The target is glycyl-tRNA synthetase subunit alpha from Acinetobacter.

Target sequence: MRKLTLTLGLLISLQSNASDLREFCDYIEGAIIISSDTEKKYLGKISSSYDSDSIFNEYGKYGGEYSSNSIWNTYSKYGNEYNSYSPFNEYSLNPPIVIKNNRVVAKLTVNDSISNALNPYVLKACNF

Starting minibinder: MSQLDRWQITIYKMLMKEYERVIGEYDKMAKEEEGLSPEELAEYKKLKKAYRHMRKMLKMLLNQ

The predicted pose of the binder on its target:
């Protein structure tokens, strides 16, 4: 009988000694994500999985796999890799922006051609 | 090089090592008689795609 022992929730050790990881997580925590389409939709907050606004709250409006404004919903406008406003479109020039202290600090995207790109999977390393 | 770039280089190296381990476990499961379920296959493909994106981003950052 095969046993599935792997989960994405335990990909990164919480006891990492990488100072860059701790500094990054402190830097980005509390930032919000805003869409770059004309609606300028609020797509959630980079915060604790217990925060109702968090993109890491699996039961929340912005973290649920079935929520229409969740980047983790592959059927949503903002989670579909073929949609030009999704962070997962590797060719898009219109990814969401990340805002902290009223400044755009990154563009949330897997497109390696974008200046100041922040890969959404990097955020999972913080284990919020 | 920006501070964001420096942070992400370190984090990509950490993430890619862990993704390699997890993808390796899926590789082993795929070789078993039962193979991968549709759900497991979907996760396996998603992990490999994420890994490819991270590798491309890391190469770009290191080629500064």
């Amino acid at each position: 009988m095969r046993k599935l022992t792997l989960t994405l929730g335990l990909l990164i050790s919480l006891q990492s000694n990488a100072s860059d990881l701790r500094e990054f997580c402190d830097y980005i925590e509390g930032a919000i994500i805003i869409s770059s389409d004309t609606e300028k939709k609020y797509l959630g907050k980079i915060s604790s999985s217990y925060d109702s606004d968090s993109i890491f709250n699996e039961y929340g409006k912005y973290g649920g796999e079935y929520s229409s404004n969740s980047i983790w919903n592959t059927y949503s406008k903002y989670g579909n890799e073929y949609n030009s406003y999704s962070p997962f479109n590797e060719y898009s020039l219109n990814p969401p922006i990340v805002i902290k202290n009223n400044r755009v600090v990154a563009k949330l995207t897997v497109n390696d051609s974008i200046s100041n790109a922040l890969n959404p999977y990097v955020l999972k390393a913080c284990n919020f | 090089m920006s501070q964001l770039d420096r942070w992400q280089i370190t984090i990509y190296k950490m993430l890619m090592k862990e993704y390699e381990r997890v993808i390796g476990e899926y590789d082993k499961m795929a070789k078993e008689e039962e193979g991968l379920s549709p759900e497991e296959l979907a996760e396996y493909k998603k992990l490999k795609k994420a890994y490819r994106h991270m590798r491309k981003m890391l190469k770009m950052l290191l080629n500064q």

Every structure and every effect on binding described here comes from computation, not experiment.

## Design 1

Is M14Q a mutation I would regret ordering?

Prediction: Probably; modelled binding gets worse. In the binder's first helix, Met14 rests against the target's Ile12 and Leu21. Glutamine touches the target's Asn17 instead, and giving up hydrophobic contact likely explains the loss. The starting sequence remains the working design.

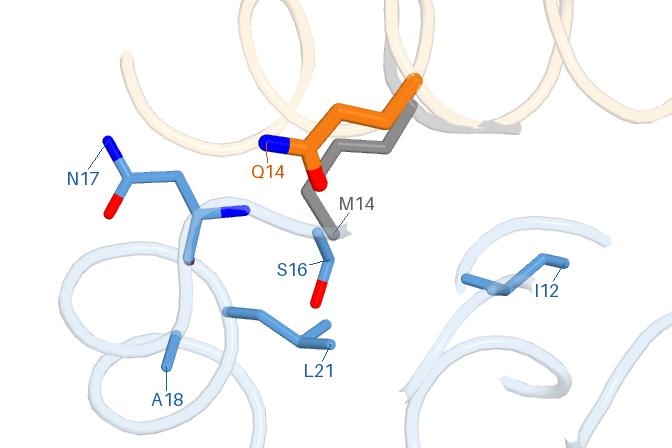
M14Q near target Ile12, Asn17 and Leu21, with the old side chain gray, the new one orange and target residues blue. In every panel, a dashed line is a polar contact in that particular model; the text follows the consensus of the predictions, so the two can differ.

## Design 2

Which tag fits H53L+M60R: better, worse or tie?

Prediction: Better. In the binder's second helix, Leu53 meets target Glu90 and Val110 as histidine did, and may suit the nonpolar valine better. Arg60 keeps methionine's contact with target Asp112 and adds a hydrogen bond to its backbone, while binder Lys56 gains a salt bridge to the same aspartate. Neither mutation can be credited alone, and both enter the working design.

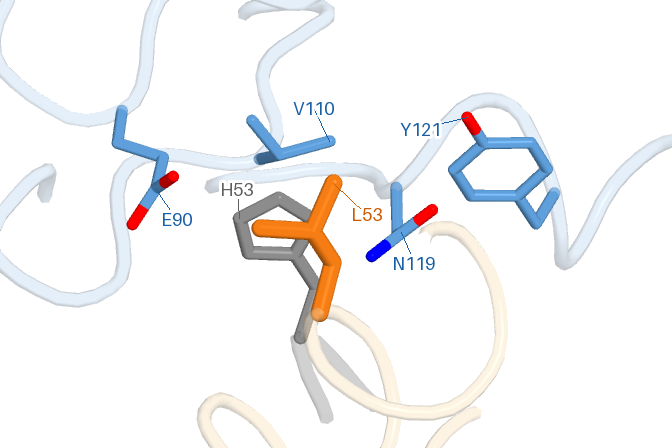
H53L with target Glu90, Val110 and Tyr121.

## Design 3

If the M29D variant were built, would it beat the working design at binding?

Prediction: Probably not; they would be about even. Met29, in the binder's first helix, lies against target Arg2 and Leu4. Aspartate finds no lasting partner, and nearby binder residues also lose contacts with that pair, so this loop seems to contribute little. Met29 stays.

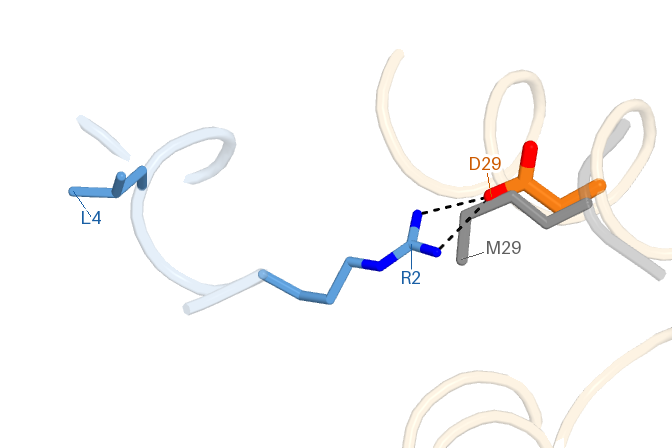
M29D with target Arg2 and Leu4.

## Design 4

Is complex formation favoured or disfavoured by I11E+L15M?

Prediction: Strongly disfavoured. On the binder's first helix, Ile11 sits among target Leu21, Phe24 and Val122, and glutamate occupies the same spot. Met15 keeps leucine's contact with target Ala125 but not with Leu8. Burying a charge among hydrophobic residues is the likelier problem, though the mutations are not tested separately. Neither is kept.

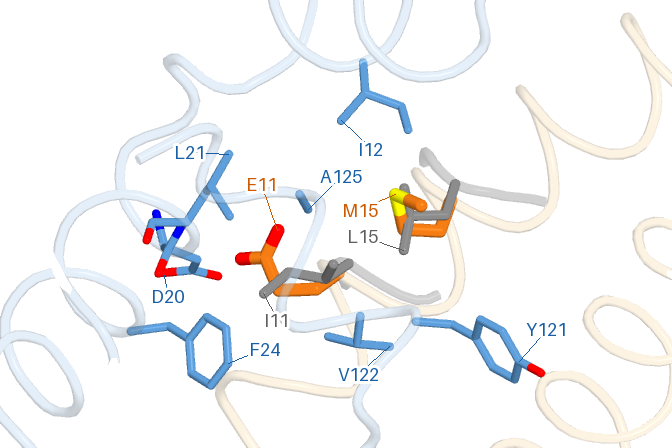
I11E+L15M with target Leu21, Phe24, Val122 and Ala125.

## Design 5

As far as binding goes, would I regret ordering R60K?

Prediction: Not really; computed binding is about the same. Lysine still touches target Asp112, but arginine's hydrogen bond to that backbone disappears, as does the salt bridge from binder Lys56 to Asp112. Neither link appears essential. The working design retains Arg60.

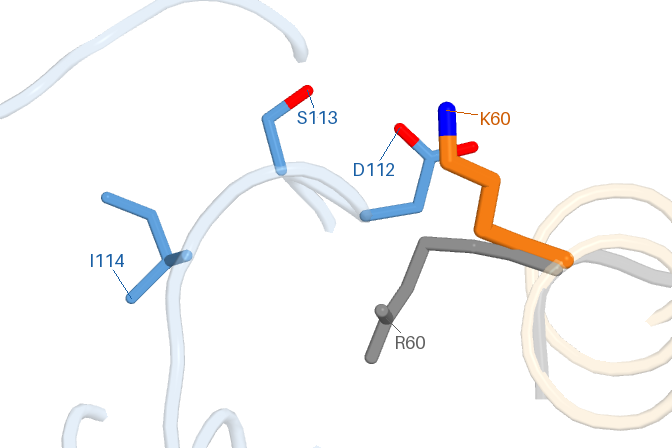
R60K with target Asp112, Ser113 and Ile114.

## Design 6

Is W7Y+V22W better, worse or a tie?

Prediction: Worse. Both positions lie in the binder's first helix. Trp7 spans target Asp20, Glu23, Phe24 and Tyr27, and tyrosine loses the Asp20 contact and a hydrogen bond to Glu23. Replacing Val22 with tryptophan keeps target Leu4 and trades Leu6 for Thr7, Leu8 and Leu11. Either the smaller ring at 7 or the added bulk at 22 could be responsible. Both mutations are dropped.

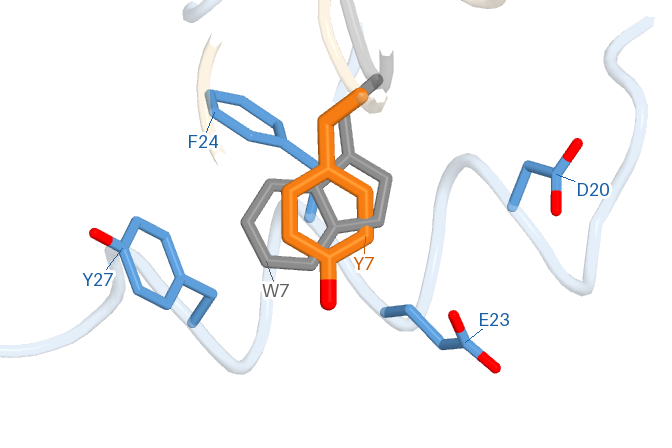
W7Y with target Asp20, Glu23, Phe24 and Tyr27.

## Design 7

Would a binder carrying Q8E+R60Y outdo the working design?

Prediction: Probably not; it would fall far short. Gln8, in the binder's first helix, hydrogen bonds to the backbone of target Ala117 and Asn119. Glutamate keeps only the Asn119 bond and loses touch with target Val122. Tyr60 contacts target Asp112 without arginine's hydrogen bond. Since R60K loses that bond harmlessly, suspicion falls on Glu8, whose charged side chain cannot donate a hydrogen bond. The working design stands.

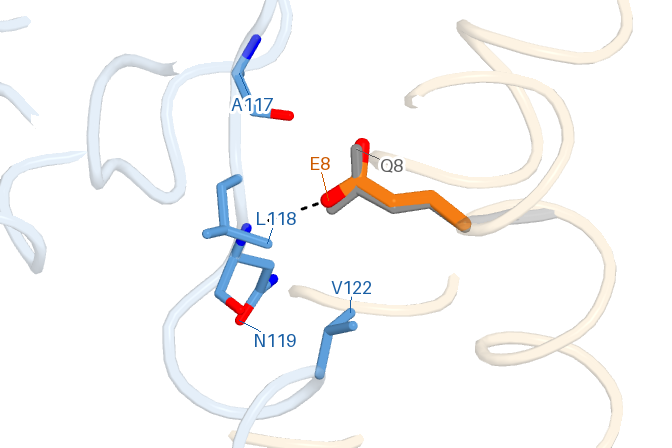
Q8E with target Ala117, Leu118, Asn119 and Val122.

## Design 8

Does R60N favour or disfavour formation of the complex?

Prediction: Neither; formation is essentially unaffected. Like arginine, asparagine touches target Asp112 and hydrogen bonds to its backbone, although binder Lys56 loses its salt bridge there. Position 60 apparently needs neither length nor positive charge. Arg60 stays.

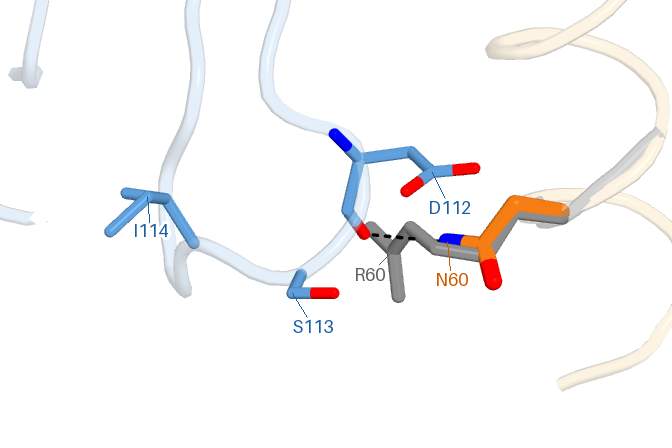
R60N with target Asp112, Ser113 and Ile114.

## Design 9

Is I11R+E25N an order I would regret?

Prediction: Probably; binding is expected to be far worse. In the binder's first helix, Ile11 contacts target Leu21, Phe24 and Val122, while Glu25 touches target Leu4. The variant cannot be placed reliably on the target, so its contacts are unknown. As in design 4, a charge at hydrophobic position 11 is a plausible cause. Neither mutation is carried forward.

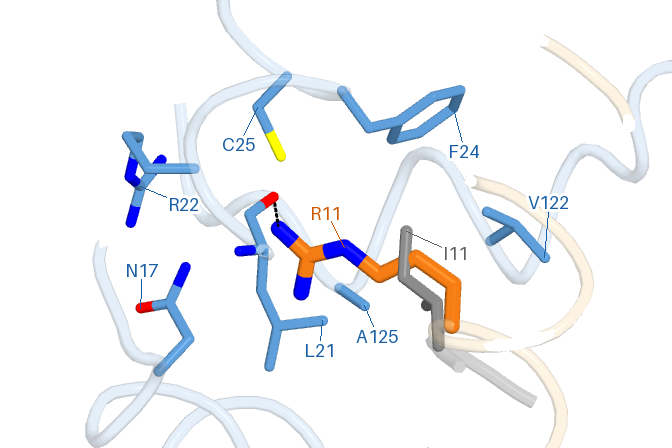
I11R with target Leu21, Phe24 and Val122.

## Design 10

How would you tag L53E: better, worse or tie?

Prediction: Worse. Leucine's packing against target Glu90 and Val110 gives way to a negative charge close to Glu90. Salt bridges from binder Arg52 to Glu90 and from binder Lys56 to target Asp112 also vanish. Charge repulsion and lost packing probably both contribute. Leu53 stays.

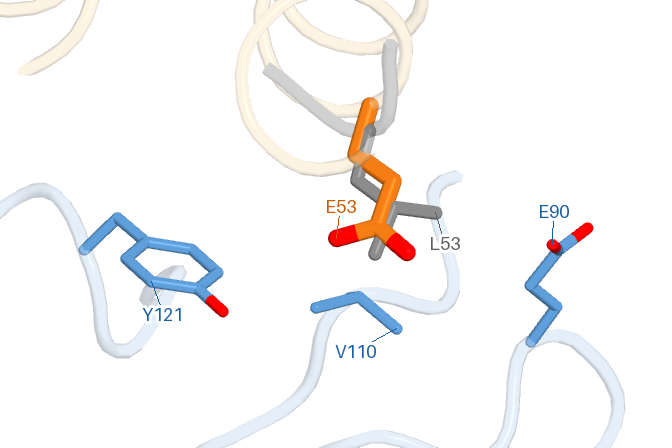
L53E with target Glu90, Val110 and Tyr121.

## Design 11

Assuming E25F+R60K were built, would it bind better than the working design?

Prediction: Probably not; the two would be roughly level. Binder Phe25 keeps glutamate's contact with target Leu4 and adds Leu6, while other binder residues lose contacts with target Met1, Arg2 and Leu4. Lys60 here preserves both of arginine's interactions with target Asp112. The gains and losses may cancel, or simply matter little. Neither mutation is adopted.

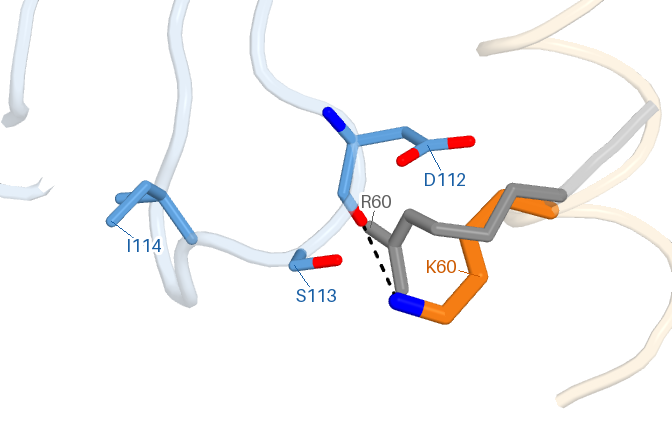
R60K beside target Asp112, Ser113 and Ile114.

## Design 12

Is the complex favoured or disfavoured by W7I?

Prediction: Strongly disfavoured. Of tryptophan's target partners, isoleucine reaches only Phe24, abandoning Asp20, Glu23 and Tyr27. Neighbouring binder Gln8 also loses its hydrogen bond to target Asn119. This single mutation shows that Trp7 matters, probably because its broad ring covers the site while donating a hydrogen bond. Trp7 stays.

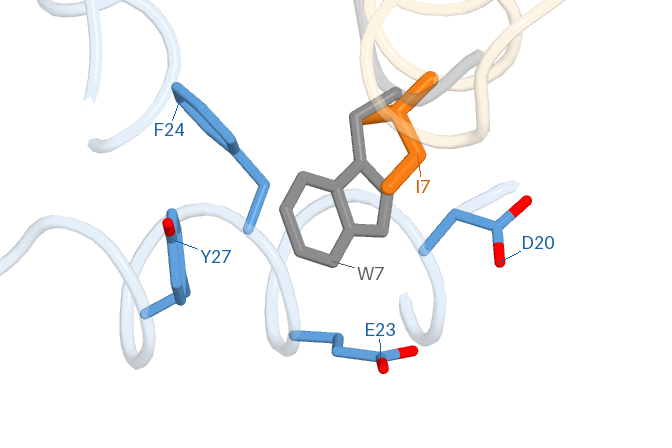
W7I with target Asp20, Glu23, Phe24 and Tyr27.

## Design 13

Would I be sorry to have ordered W7E+E25W?

Prediction: Probably; computed binding is far worse. The mutations replace binder Trp7 and Glu25, the latter a contact for target Leu4. No dependable bound arrangement emerges, so new contacts cannot explain the result. Removing the ring and bringing an acid near target Asp20 and Glu23 is a reasonable suspect. Both mutations are discarded.

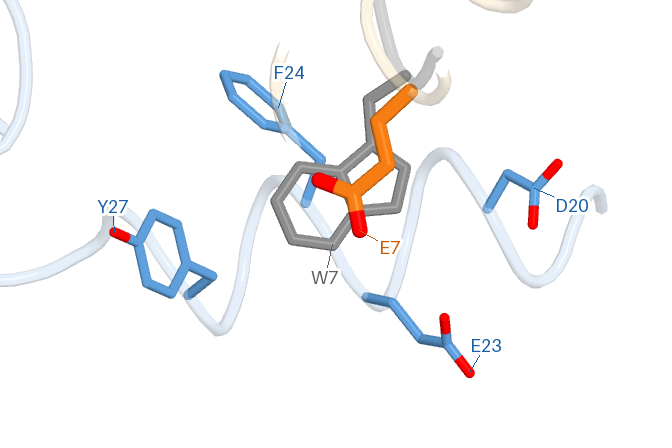
W7E with target Asp20, Glu23, Phe24 and Tyr27.

## Design 14

Does A50E rate as better, worse or a tie?

Prediction: Better. Ala50, in the binder's second helix, touches target Tyr121. Glutamate preserves that contact and adds a salt bridge to target Lys124, which also gains a hydrogen bond from binder Tyr19. Pairing opposite charges likely drives the improvement. A50E joins the working design.

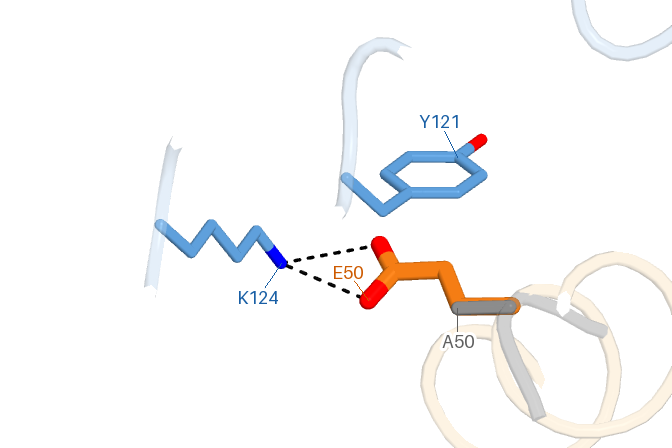
A50E with target Tyr121 and Lys124.

## Design 15

If L53H+L62E were made, would it beat the working design?

Prediction: Probably not; it would fall short. Histidine keeps leucine's contacts with target Glu90 and Val110 and adds Tyr121, but binder Tyr19 and Lys56 lose their links to target Lys124 and Asp112, respectively. Position 62, late in the binder's second helix, has no stable target contact before or after. This suggests that leucine suits position 53 better, although an indirect cost from L62E remains possible. Neither mutation is kept.

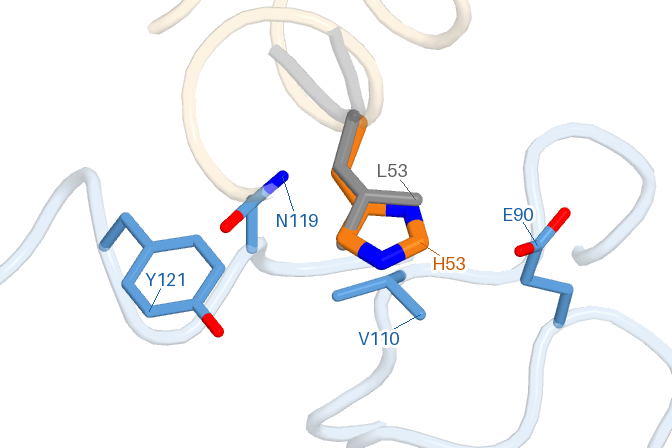
L53H with target Glu90, Val110 and Tyr121.

## Design 16

Is complex formation favoured or disfavoured by Y12L?

Prediction: Favoured. Tyr12, in the binder's first helix, touches target Asn119 and Val122, whereas leucine touches only Val122. Binder Met57 now reaches Asn119 and binder Leu53 reaches target Tyr121, though binder Tyr19 loses its bond to target Lys124. The smaller side chain may let the second helix settle closer, but its own contacts do not explain the gain. Y12L enters the working design.

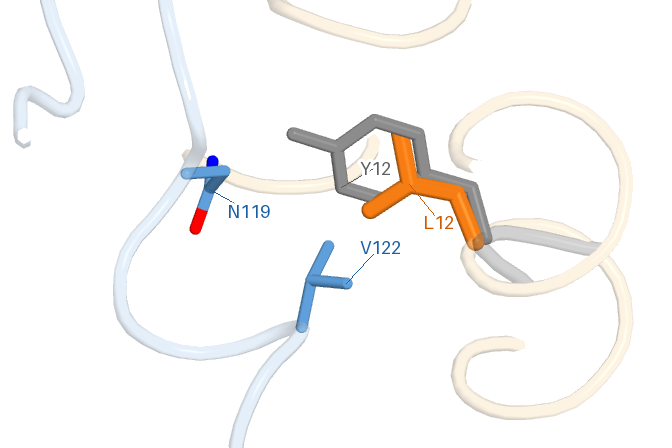
Y12L with target Asn119 and Val122.

## What the target wants

The best design carries Y12L+A50E+H53L+M60R. It is predicted to bind far better than the start, with a confidently modelled interface.

Final sequence: MSQLDRWQITILKMLMKEYERVIGEYDKMAKEEEGLSPEELAEYKKLKKEYRLMRKMLKRLLNQ

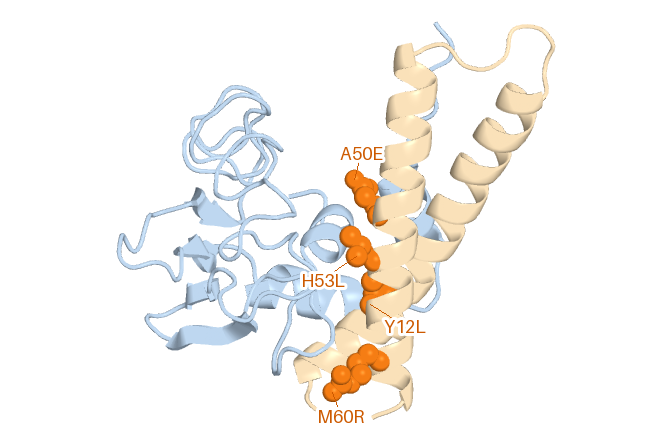
The whole final complex, with the target pale blue, the binder pale orange and side chains that differ from the start as orange spheres.

On the binder's first helix, the predictions favour tryptophan at 7, lying across target Phe24 and Tyr27 and hydrogen bonding to Glu23. They also favour nonpolar side chains nearby: leucine at 12 against target Val122, and methionine at 14 against target Ile12. Paired mutations suggest keeping isoleucine at 11 among target Leu21, Phe24 and Val122, and glutamine at 8 to bond with the target backbone.

On the second helix, they favour glutamate at 50, facing target Lys124, and leucine at 53, against target Val110. Binder position 60 accepts arginine, lysine or asparagine, and contacts with the target's first few residues appear negotiable.

The changes to avoid in the binder, on these predictions, are a smaller side chain at 7, a polar replacement at 14, an acid at 53 beside target Glu90 and, probably, an acid at 8 or either charge at 11.